Mutating a nanobody against a helix-turn-helix regulator

The target is a helix-turn-helix transcriptional regulator from Desulfovibrionaceae, or possibly one domain of it. The binder is a 122-residue nanobody, numbered sequentially rather than by an antibody scheme. Every structure here, and every gain, loss or tie, is a computational estimate rather than a measurement.

Target sequence: MFKSNIKKIMNEKKVTIRDAVEVSGLSSATIHKLRDDEGIAECRLSTLAKIGSALGVKTKRLYDEVEDRMVEKE

Starting nanobody: QVQLVESGGGSVQAGGSLRLSCAASGSISRFSRIGWYRQAPGKQRELVAAITSEDGTSYADFVKGRFTISRDNAKNTVYLQMNSLKPEDTAVYYCKATLESGSSDGADYDYWGQGTQVTVSS

Predicted starting complex, target first:
Amino acid sequence: MFKSNIKKIMNEKKVTIRDAVEVSGLSSATIHKLRDDEGIAECRLSTLAKIGSALGVKTKRLYDEVEDRMVEKE
Amino acid sequence: QVQLVESGGGSVQAGGSLRLSCAASGSISRFSRIGWYRQAPGKQRELVAAITSEDGTSYADFVKGRFTISRDNAKNTVYLQMNSLKPEDTAVYYCKATLESGSSDGADYDYWGQGTQVTVSS
């Protein structure tokens, strides 16, 4: 599972939805979707790179992996 | 109505410093947010630093304490002091301002400057 950090980072970086739209070229609907855990889990890395640039962070800061255990392998 | 003019760009050797200025004209300097962004060839435009009307500041992670955003309300100008410059800082730097609407239509307005080139050679 993935947890979105985008809302938190937008607050820290003082970047509004409007700023993110204008700089990233993503729609506000897309940015709202990315602010949710389910939305960020389903996005392309290229989409994350665009909003990461608008927030001044690398893509890996935009999410955390949240799991109950390590990836199960035989 | 607001025009933003960046200045202070140029060429400098790595480790050097530059101070960028973003001068506003045409209207009252009551901005809700003013930010510096940069774009290098082949890269996406990215945040560098921002300052709010309440003097809250924020910086992109790559800044790591090397740059300082500030403003002088009397001069209607925002500054970006850039120290310890690296070749990776080479880009066109843009000023962006959001003017908080006080009008009856309630609309916010965004303004971009034309950009100023910063070149850092090793």
């Amino acid at each position: 599972m993935f947890k979105s950090n985008i809302k938190k980072i937008m607050n820290e970086k003082k970047v509004t939805i409007r700023d993110a739209v204008e700089v990233s070229g993503l729609s506000s609907a897309t940015i709202h979707k990315l602010r949710d855990d389910e939305g960020i889990a389903e996005c392309r890395l290229s989409t994350l790179a665009k909003i990461g640039s608008a927030l001044g962070v690398k893509t890996k800061r935009l999410y955390d992996e949240v799991e109950d255990r390590m990836v199960e392998k035989e | 109505q607001v025009q933003l003019v960046e200045s202070g760009g140029g060429s400098v050797q790595a480790g050097g410093s530059l101070r960028l200025s973003c001068a506003a004209s045409g209207s009252i300097s009551r901005f809700s947010r003013i930010g510096w962004y940069r774009q290098a060839p082949g890269k996406q435009r990215e945040l560098v630093a921002a300052i709010t009307s309440e003097d809250g500041t924020s910086y992109a992670d790559f800044v790591k304490g090397r740059f300082t955003i500030s403003r002088d309300n009397a001069k209607n100008t925002v500054y970006l002091q850039m120290n310890s410059l690296k070749p990776e800082d080479t880009a066109v730097y843009y000023c962006k301002a959001t003017l908080e609407s006080g009008s009856s239509d309630g609309a916010d307005y965004d303004y971009w400057g034309q950009g100023t080139q910063v070149t850092v050679s090793s």

The site spans helices and their adjoining loops. The nanobody's CDR1 and CDR2 meet the target around Lys13, Lys14 and Val15, while CDR3 faces the charged helical patch of Arg18, Asp19 and Glu22. The framework rests against the target's Val23, the stretch from Lys50 to Gly56, and Arg61.

Mutant 1. R33P and D108E alter two charged binder residues. Arg33 in CDR1 forms a salt bridge with the target's Asp19, hydrogen-bonds to the Lys14 backbone and lies against Val15; Asp108 in CDR3 pairs with the target's Arg18. The mutant comes out far behind the starting design in the prediction, with no reliable binding mode. Proline can supply neither the charge nor the hydrogen bond, a plausible cause, though the longer acid may contribute.

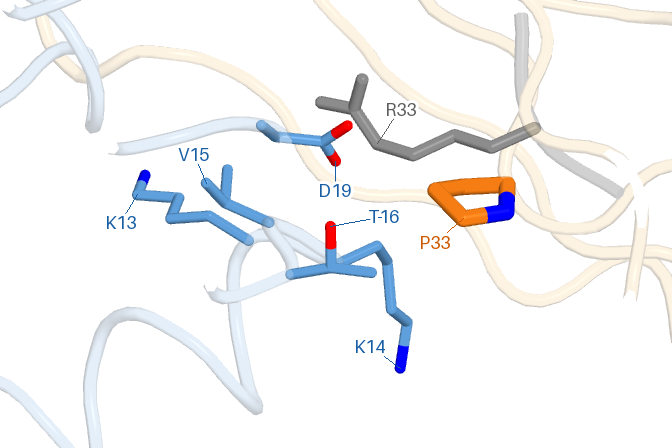
R33P near the target's Lys14, Val15 and Asp19, with the old side chain gray, the new one orange and target residues blue. The close-ups each come from a single predicted structure, whose polar contacts are dashed; the text follows the consensus of the predictions, so the two can differ.

Mutant 2. T52Y and G56I enlarge two CDR2 residues: Thr52 rests on the target's Lys14, and Gly56 grazes it. In the prediction this pair comes out behind. The nanobody docks differently, with Tyr52 hydrogen-bonded to the target's Asp36 and both new side chains against its Ala29 and Lys33. The added bulk may not fit beside Lys14.

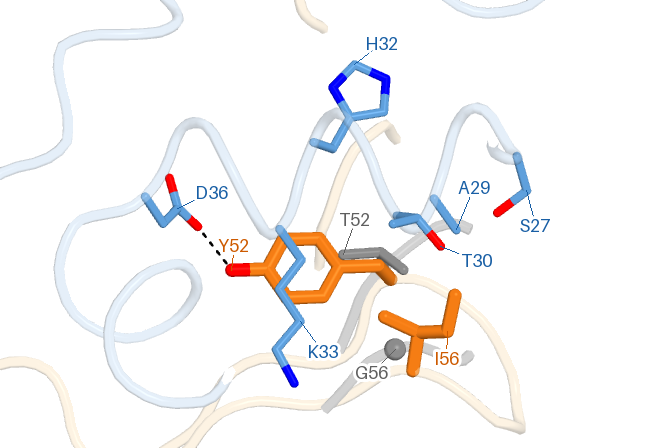
T52Y and G56I, with the binders superposed, near the target's Ala29, His32, Lys33 and Asp36.

Mutant 3. S58A removes a CDR2 hydroxyl from a residue that hydrogen-bonds to the target's Lys13 backbone, and S104Y enlarges a CDR3 residue with no stable contact. The prediction puts the mutant far behind, and its placement is uncertain. Either the lost bond or the new ring could be responsible.

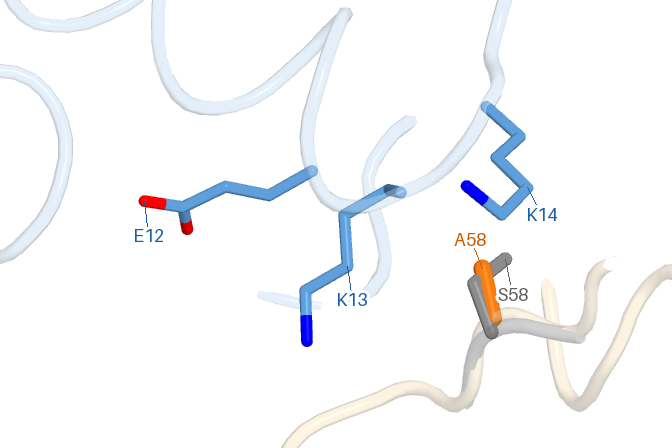
S58A, superposed on the earlier complex, beside the target's Glu12, Lys13 and Lys14.

Mutant 4. Y59K and Y109W replace two binder tyrosines. Tyr59 bonds through its backbone to the target's Lys13, and Tyr109 just brushes Arg18. This mutant comes out far behind, lacking a dependable predicted complex. Lysine keeps the same backbone, so the contacts do not explain the loss.

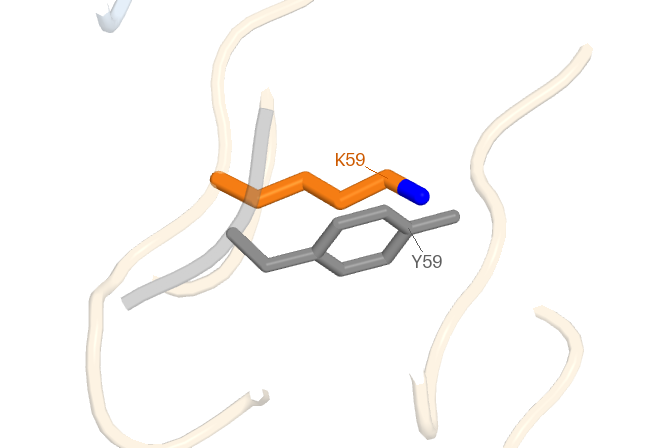
Y59K, with no target residue close enough to be drawn.

Mutant 5. G56T adds a side chain at the edge of the target's Lys14. D110E lengthens a CDR3 acid that pairs with the target's Arg18 but also sits near the like charges of Asp19 and Glu22. The result is far behind in the prediction, with no settled orientation. Glutamate might push its charge toward those acids, or threonine might strain a turn that suits glycine.

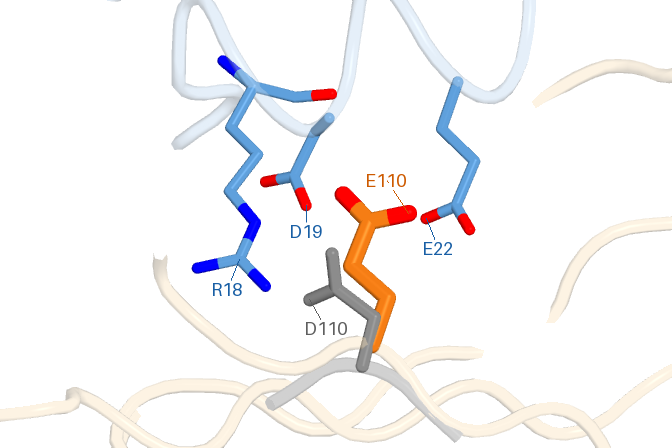
D110E, superposed on the earlier complex, facing the target's Arg18, Asp19 and Glu22.

Mutant 6. T57V and Y59I change neighboring parts of CDR2, where Thr57 skims the target's Lys14 and Tyr59 makes its backbone bond to Lys13. Together they come out far behind, and the prediction cannot place the nanobody with confidence. The contacts offer no clear reason.

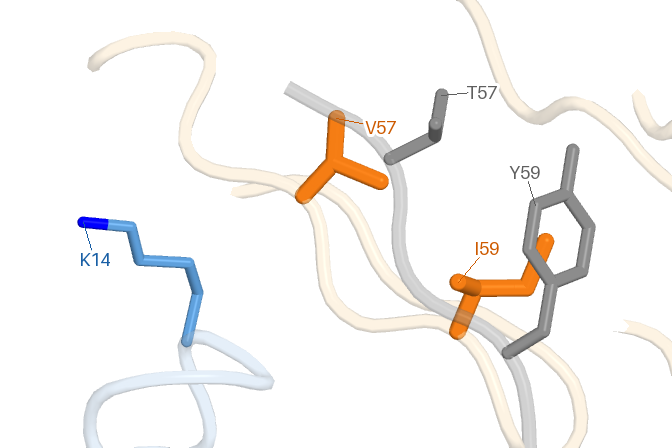
T57V and Y59I near the target's Lys14.

Mutant 7. R33G deletes the side chain that reaches the target's Asp19 and Lys14, while Y59D puts an acid at the backbone contact with Lys13. Again the prediction leaves the mutant far behind, without a credible complex. As with proline, losing the positive charge at binder position 33 is a likely contributor.

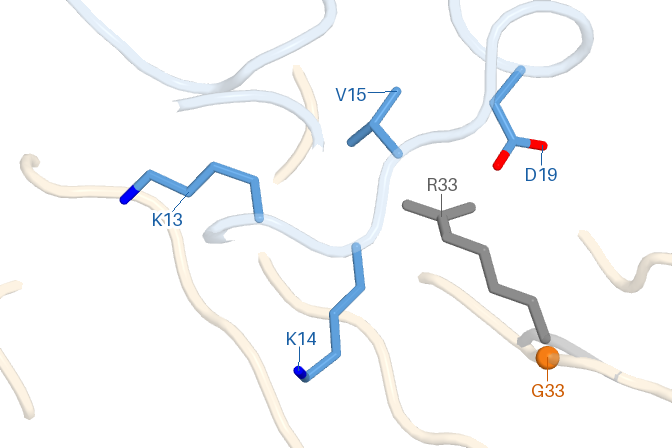
R33G, superposed on the earlier complex, by the target's Lys14, Val15 and Asp19.

Mutant 8. R33K and Y59S revisit the same positions, the arginine that engages the target's Asp19, Lys14 and Val15 and the tyrosine bonded to Lys13. This mutant comes out ahead in the prediction and becomes the best design so far. The binder's Lys33 keeps the salt bridge and the bond to the Lys14 backbone, though not the Val15 contact, and Ser59 keeps the bond to Lys13. The binder's Lys96 and Asp110 stop packing against the target's Glu22. Preserved polar contacts probably explain why the pair is tolerated, but they do not explain the gain or show which mutation brings it.

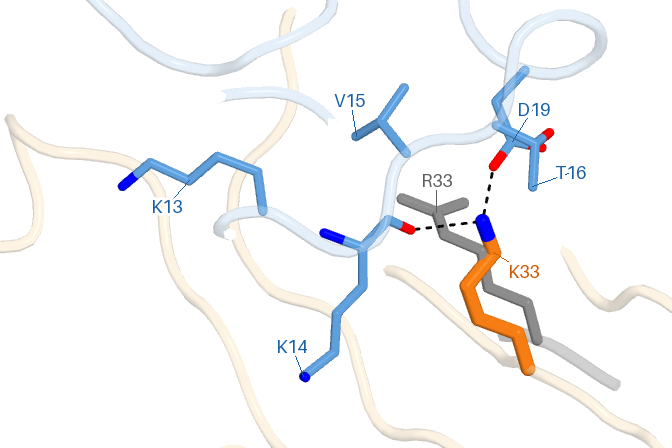
R33K beside the target's Lys14, Val15 and Asp19.

Mutant 9. Starting from mutant 8, K33F replaces the lysine paired with the target's Asp19, and G56W replaces the glycine that grazes Lys14. The prediction has this one far behind, with no trustworthy docking. Phenylalanine cannot form the salt bridge, and tryptophan may crowd CDR2.

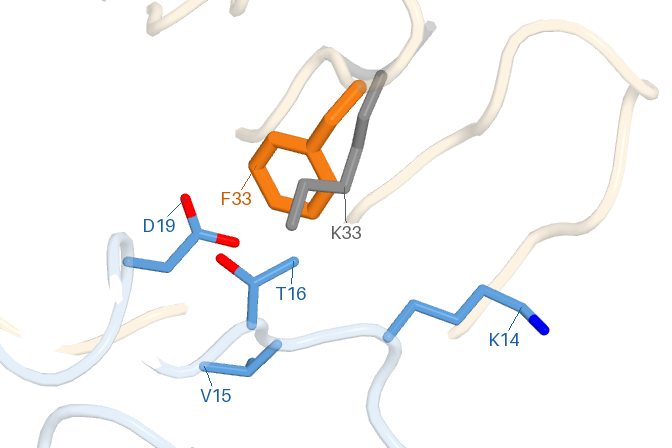
K33F, superposed on the earlier complex, near the target's Lys14, Val15 and Asp19.

Mutant 10. T98S and Y109V shrink two CDR3 residues that make only glancing contact, Thr98 with the target's Asp19 and Tyr109 with Arg18. The pair comes out ahead in the prediction, and both mutations join R33K and Y59S in the best design so far. The new residues remain peripheral, but the binder's Asp108 now packs against Arg18, and its Asp61 moves near the target's like-charged Glu12. Smaller side chains may let CDR3 settle against Arg18, although neither mutation is tested alone.

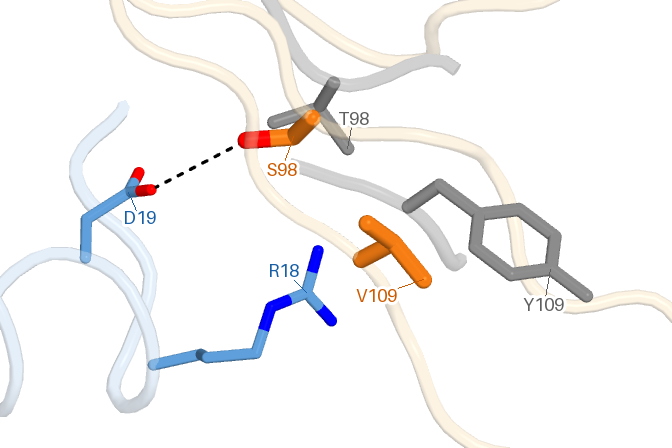
T98S and Y109V near the target's Arg18 and Asp19.

Mutant 11. On this new background, L99R changes a leucine that brushes the target's Arg18, and D110E extends the acid paired with it. The mutant falls far behind in the prediction, and no definite binding mode emerges. Glutamate at 110 is again a suspect, but the arginine's role cannot be separated from it.

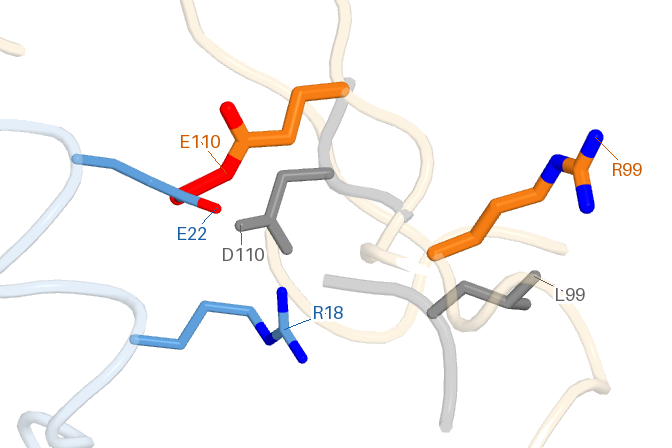
L99R and D110E near the target's Arg18 and Glu22.

Mutant 12. D108W and D110E alter both binder aspartates that form salt bridges with the target's Arg18. They come out far behind, with the predicted placement unresolved. Tryptophan removes one charge partner and glutamate may misplace the other.

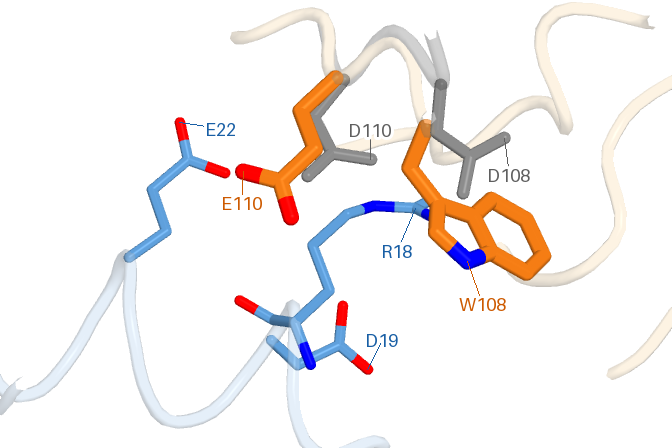
D108W and D110E, superposed on the earlier complex, by the target's Arg18, Asp19 and Glu22.

Mutant 13. S58G removes the side chain that bonds to the target's Lys13 backbone and rests on Lys14; L99K changes the leucine at the fringe of Arg18. The prediction comes out about level, so mutant 10 remains the best design so far. Gly58 only skims the target and Lys99 stays marginal, while the binder's Asp61 no longer packs on the target's Arg61 or sits near Glu12. The Ser58 hydrogen bond appears dispensable here, so its loss alone is a doubtful explanation for mutant 3.

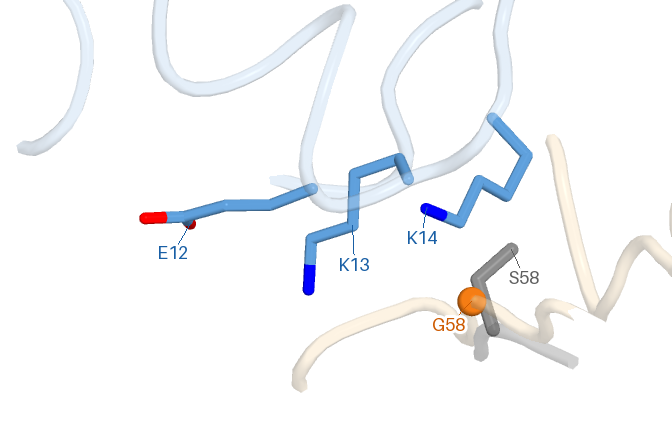
S58G beside the target's Glu12, Lys13 and Lys14.

Mutant 14. K33N and D108L neutralize the binder residues paired with the target's Asp19 and Arg18, respectively. This combination comes out far behind in the prediction and yields no reliable complex. Removing salt bridges on both sides of the charged patch is the likely cost.

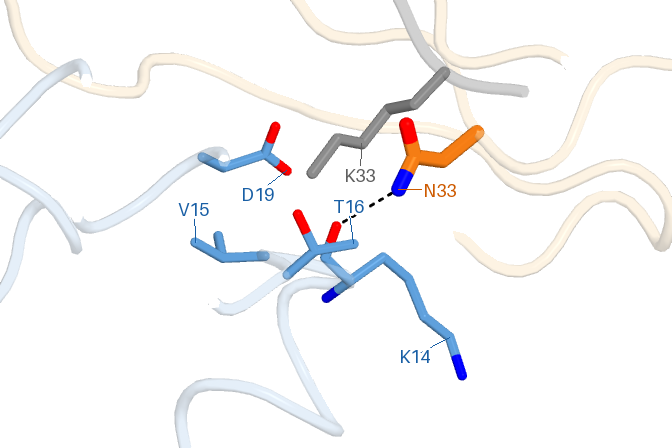
K33N near the target's Lys14, Val15 and Asp19.

Mutant 15. K33F again replaces the partner of the target's Asp19, while S59Y restores the original residue at the backbone bond to Lys13. Far behind in the prediction, the mutant has no well-defined orientation. Since the starting design docks with Tyr59, suspicion falls mainly on the phenylalanine.

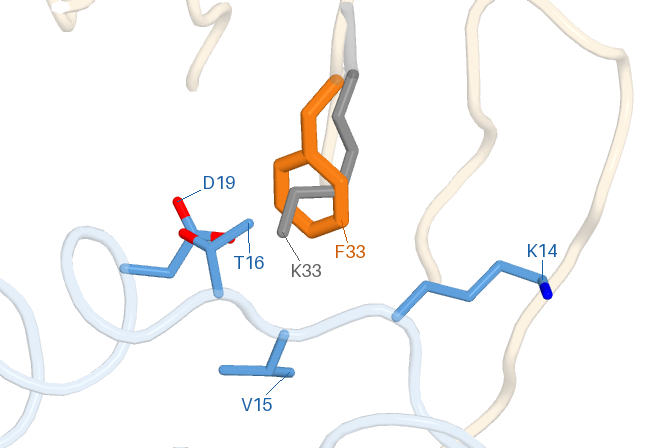
K33F, superposed on the earlier complex, facing the target's Lys14, Thr16 and Asp19.

Mutant 16. G56I and S58H enlarge the glycine bordering the target's Lys14 and the serine touching Lys13 and Lys14. The mutant comes out far behind, and its predicted position is uncertain. Crowding is plausible, as every mutant that enlarges Gly56 loses ground, though always alongside another mutation.

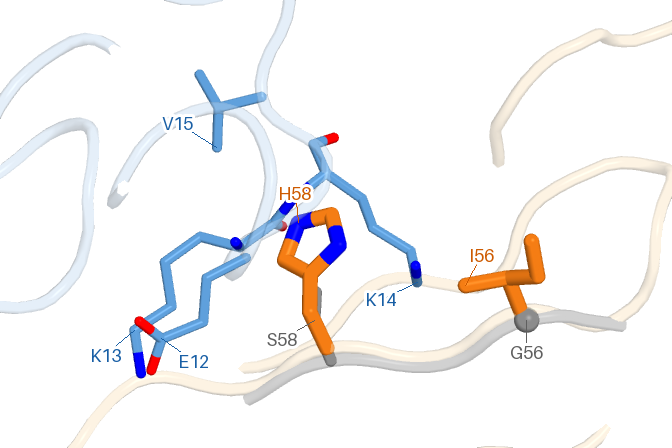
G56I and S58H, superposed on the earlier complex, near the target's Glu12 to Val15.

Mutant 17. S32E changes a CDR1 serine with no lasting contact, and K33Y replaces the lysine that engages the target's Lys14 and Asp19. The prediction places this pair far behind. The nanobody shifts to another surface, with Glu32 against the target's His32 and Tyr33 against the target's His32, Lys33 and Asp36. Trading a positive charge in CDR1 for a negative one probably disfavors the approach to Asp19.

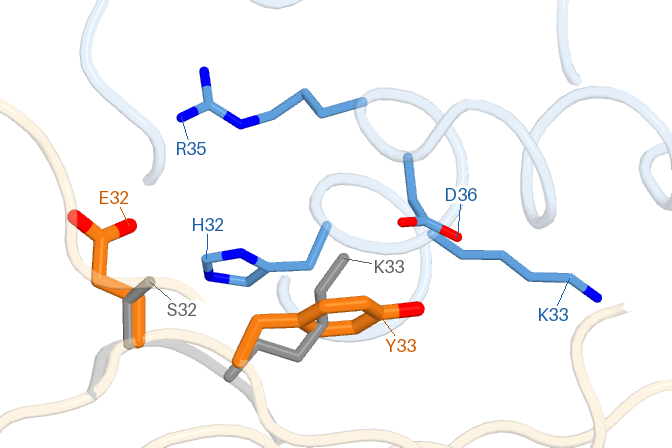
S32E and K33Y, with the binders superposed, near the target's His32, Lys33, Arg35 and Asp36.

Mutant 18. K33I makes the partner of the target's Asp19 hydrophobic, and S98P changes a serine that grazes Arg18 and Asp19. This mutant comes out far behind, with no convincing predicted complex. The salt bridge is again impossible, and proline may also distort CDR3.

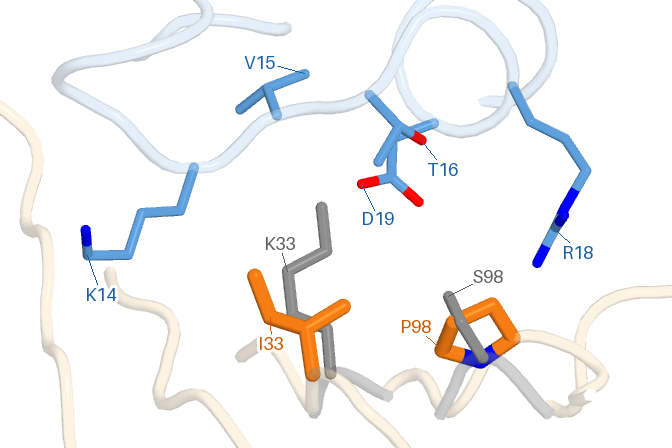
K33I and S98P, superposed on the earlier complex, near the target's Lys14, Arg18 and Asp19.

Mutant 19. S98A trims that same peripheral serine, and D110S neutralizes the acid lying between the target's Arg18, Asp19 and Glu22. The two come out roughly even with the best design so far in the prediction and are not kept. Ala98 makes no stable contact, and Ser110 hydrogen-bonds to Glu22. The binder's Trp112 stops packing on Glu22, and its Asp61 moves away from the target's Glu12. The new bond and reduced repulsion may offset the lost salt bridge to Arg18.

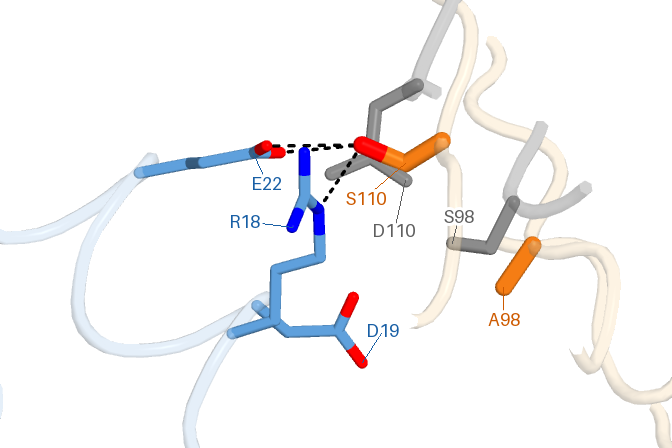
S98A and D110S near the target's Arg18, Asp19 and Glu22.

The best design overall is mutant 10, carrying R33K, Y59S, T98S and Y109V. It comes out far ahead of the starting nanobody in the prediction, with a confidently modelled interface.

Final nanobody: QVQLVESGGGSVQAGGSLRLSCAASGSISRFSKIGWYRQAPGKQRELVAAITSEDGTSSADFVKGRFTISRDNAKNTVYLQMNSLKPEDTAVYYCKASLESGSSDGADVDYWGQGTQVTVSS

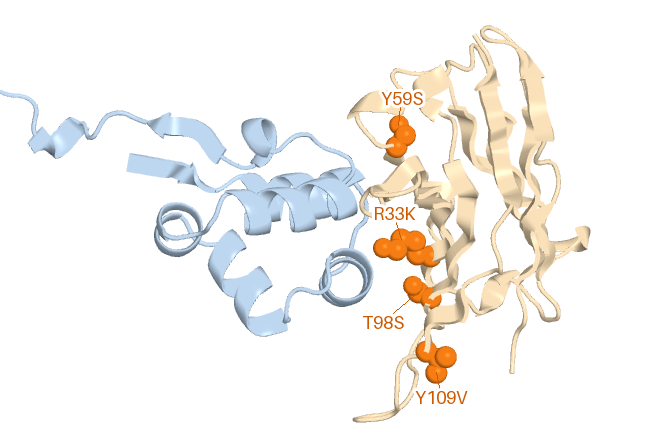
The final complex, with the target pale blue, the binder pale orange and the side chains that differ from the start as orange spheres.

Against this target, the predictions favor complementary charges and compact side chains. Binder position 33 calls for a long, positive residue, lysine in the best design, that reaches the target's Asp19 and the Lys14 backbone. Every mutant without that charge falls far behind, although each carries a second mutation. The binder's Lys96 pairs with the target's Asp19 and Glu22, and its Asp108 and Asp110 pair with Arg18. Aspartate is the safest choice at 108, whereas 110 also accepts serine in the one pairing tried.

In CDR2, the predictions favor small residues beside the target's Lys13 and Lys14: Thr52, Gly56, serine or glycine at 58, and serine at 59, whose contact is through the backbone. The smaller Ser98 and Val109 are favored together at the edge of CDR3.

The modelled interface also rests on framework residues that are never varied. The binder's Tyr37 and Trp112 cover the target's Val23, its Gln44 and Leu47 hydrogen-bond to Ser53, and its Asp61 pairs with the target's Lys13 and Arg61. On the evidence of these paired mutations, the changes to avoid are a neutral residue at binder position 33, added bulk at 52, 56 or 58, loss of the acid at 108, and glutamate at 110.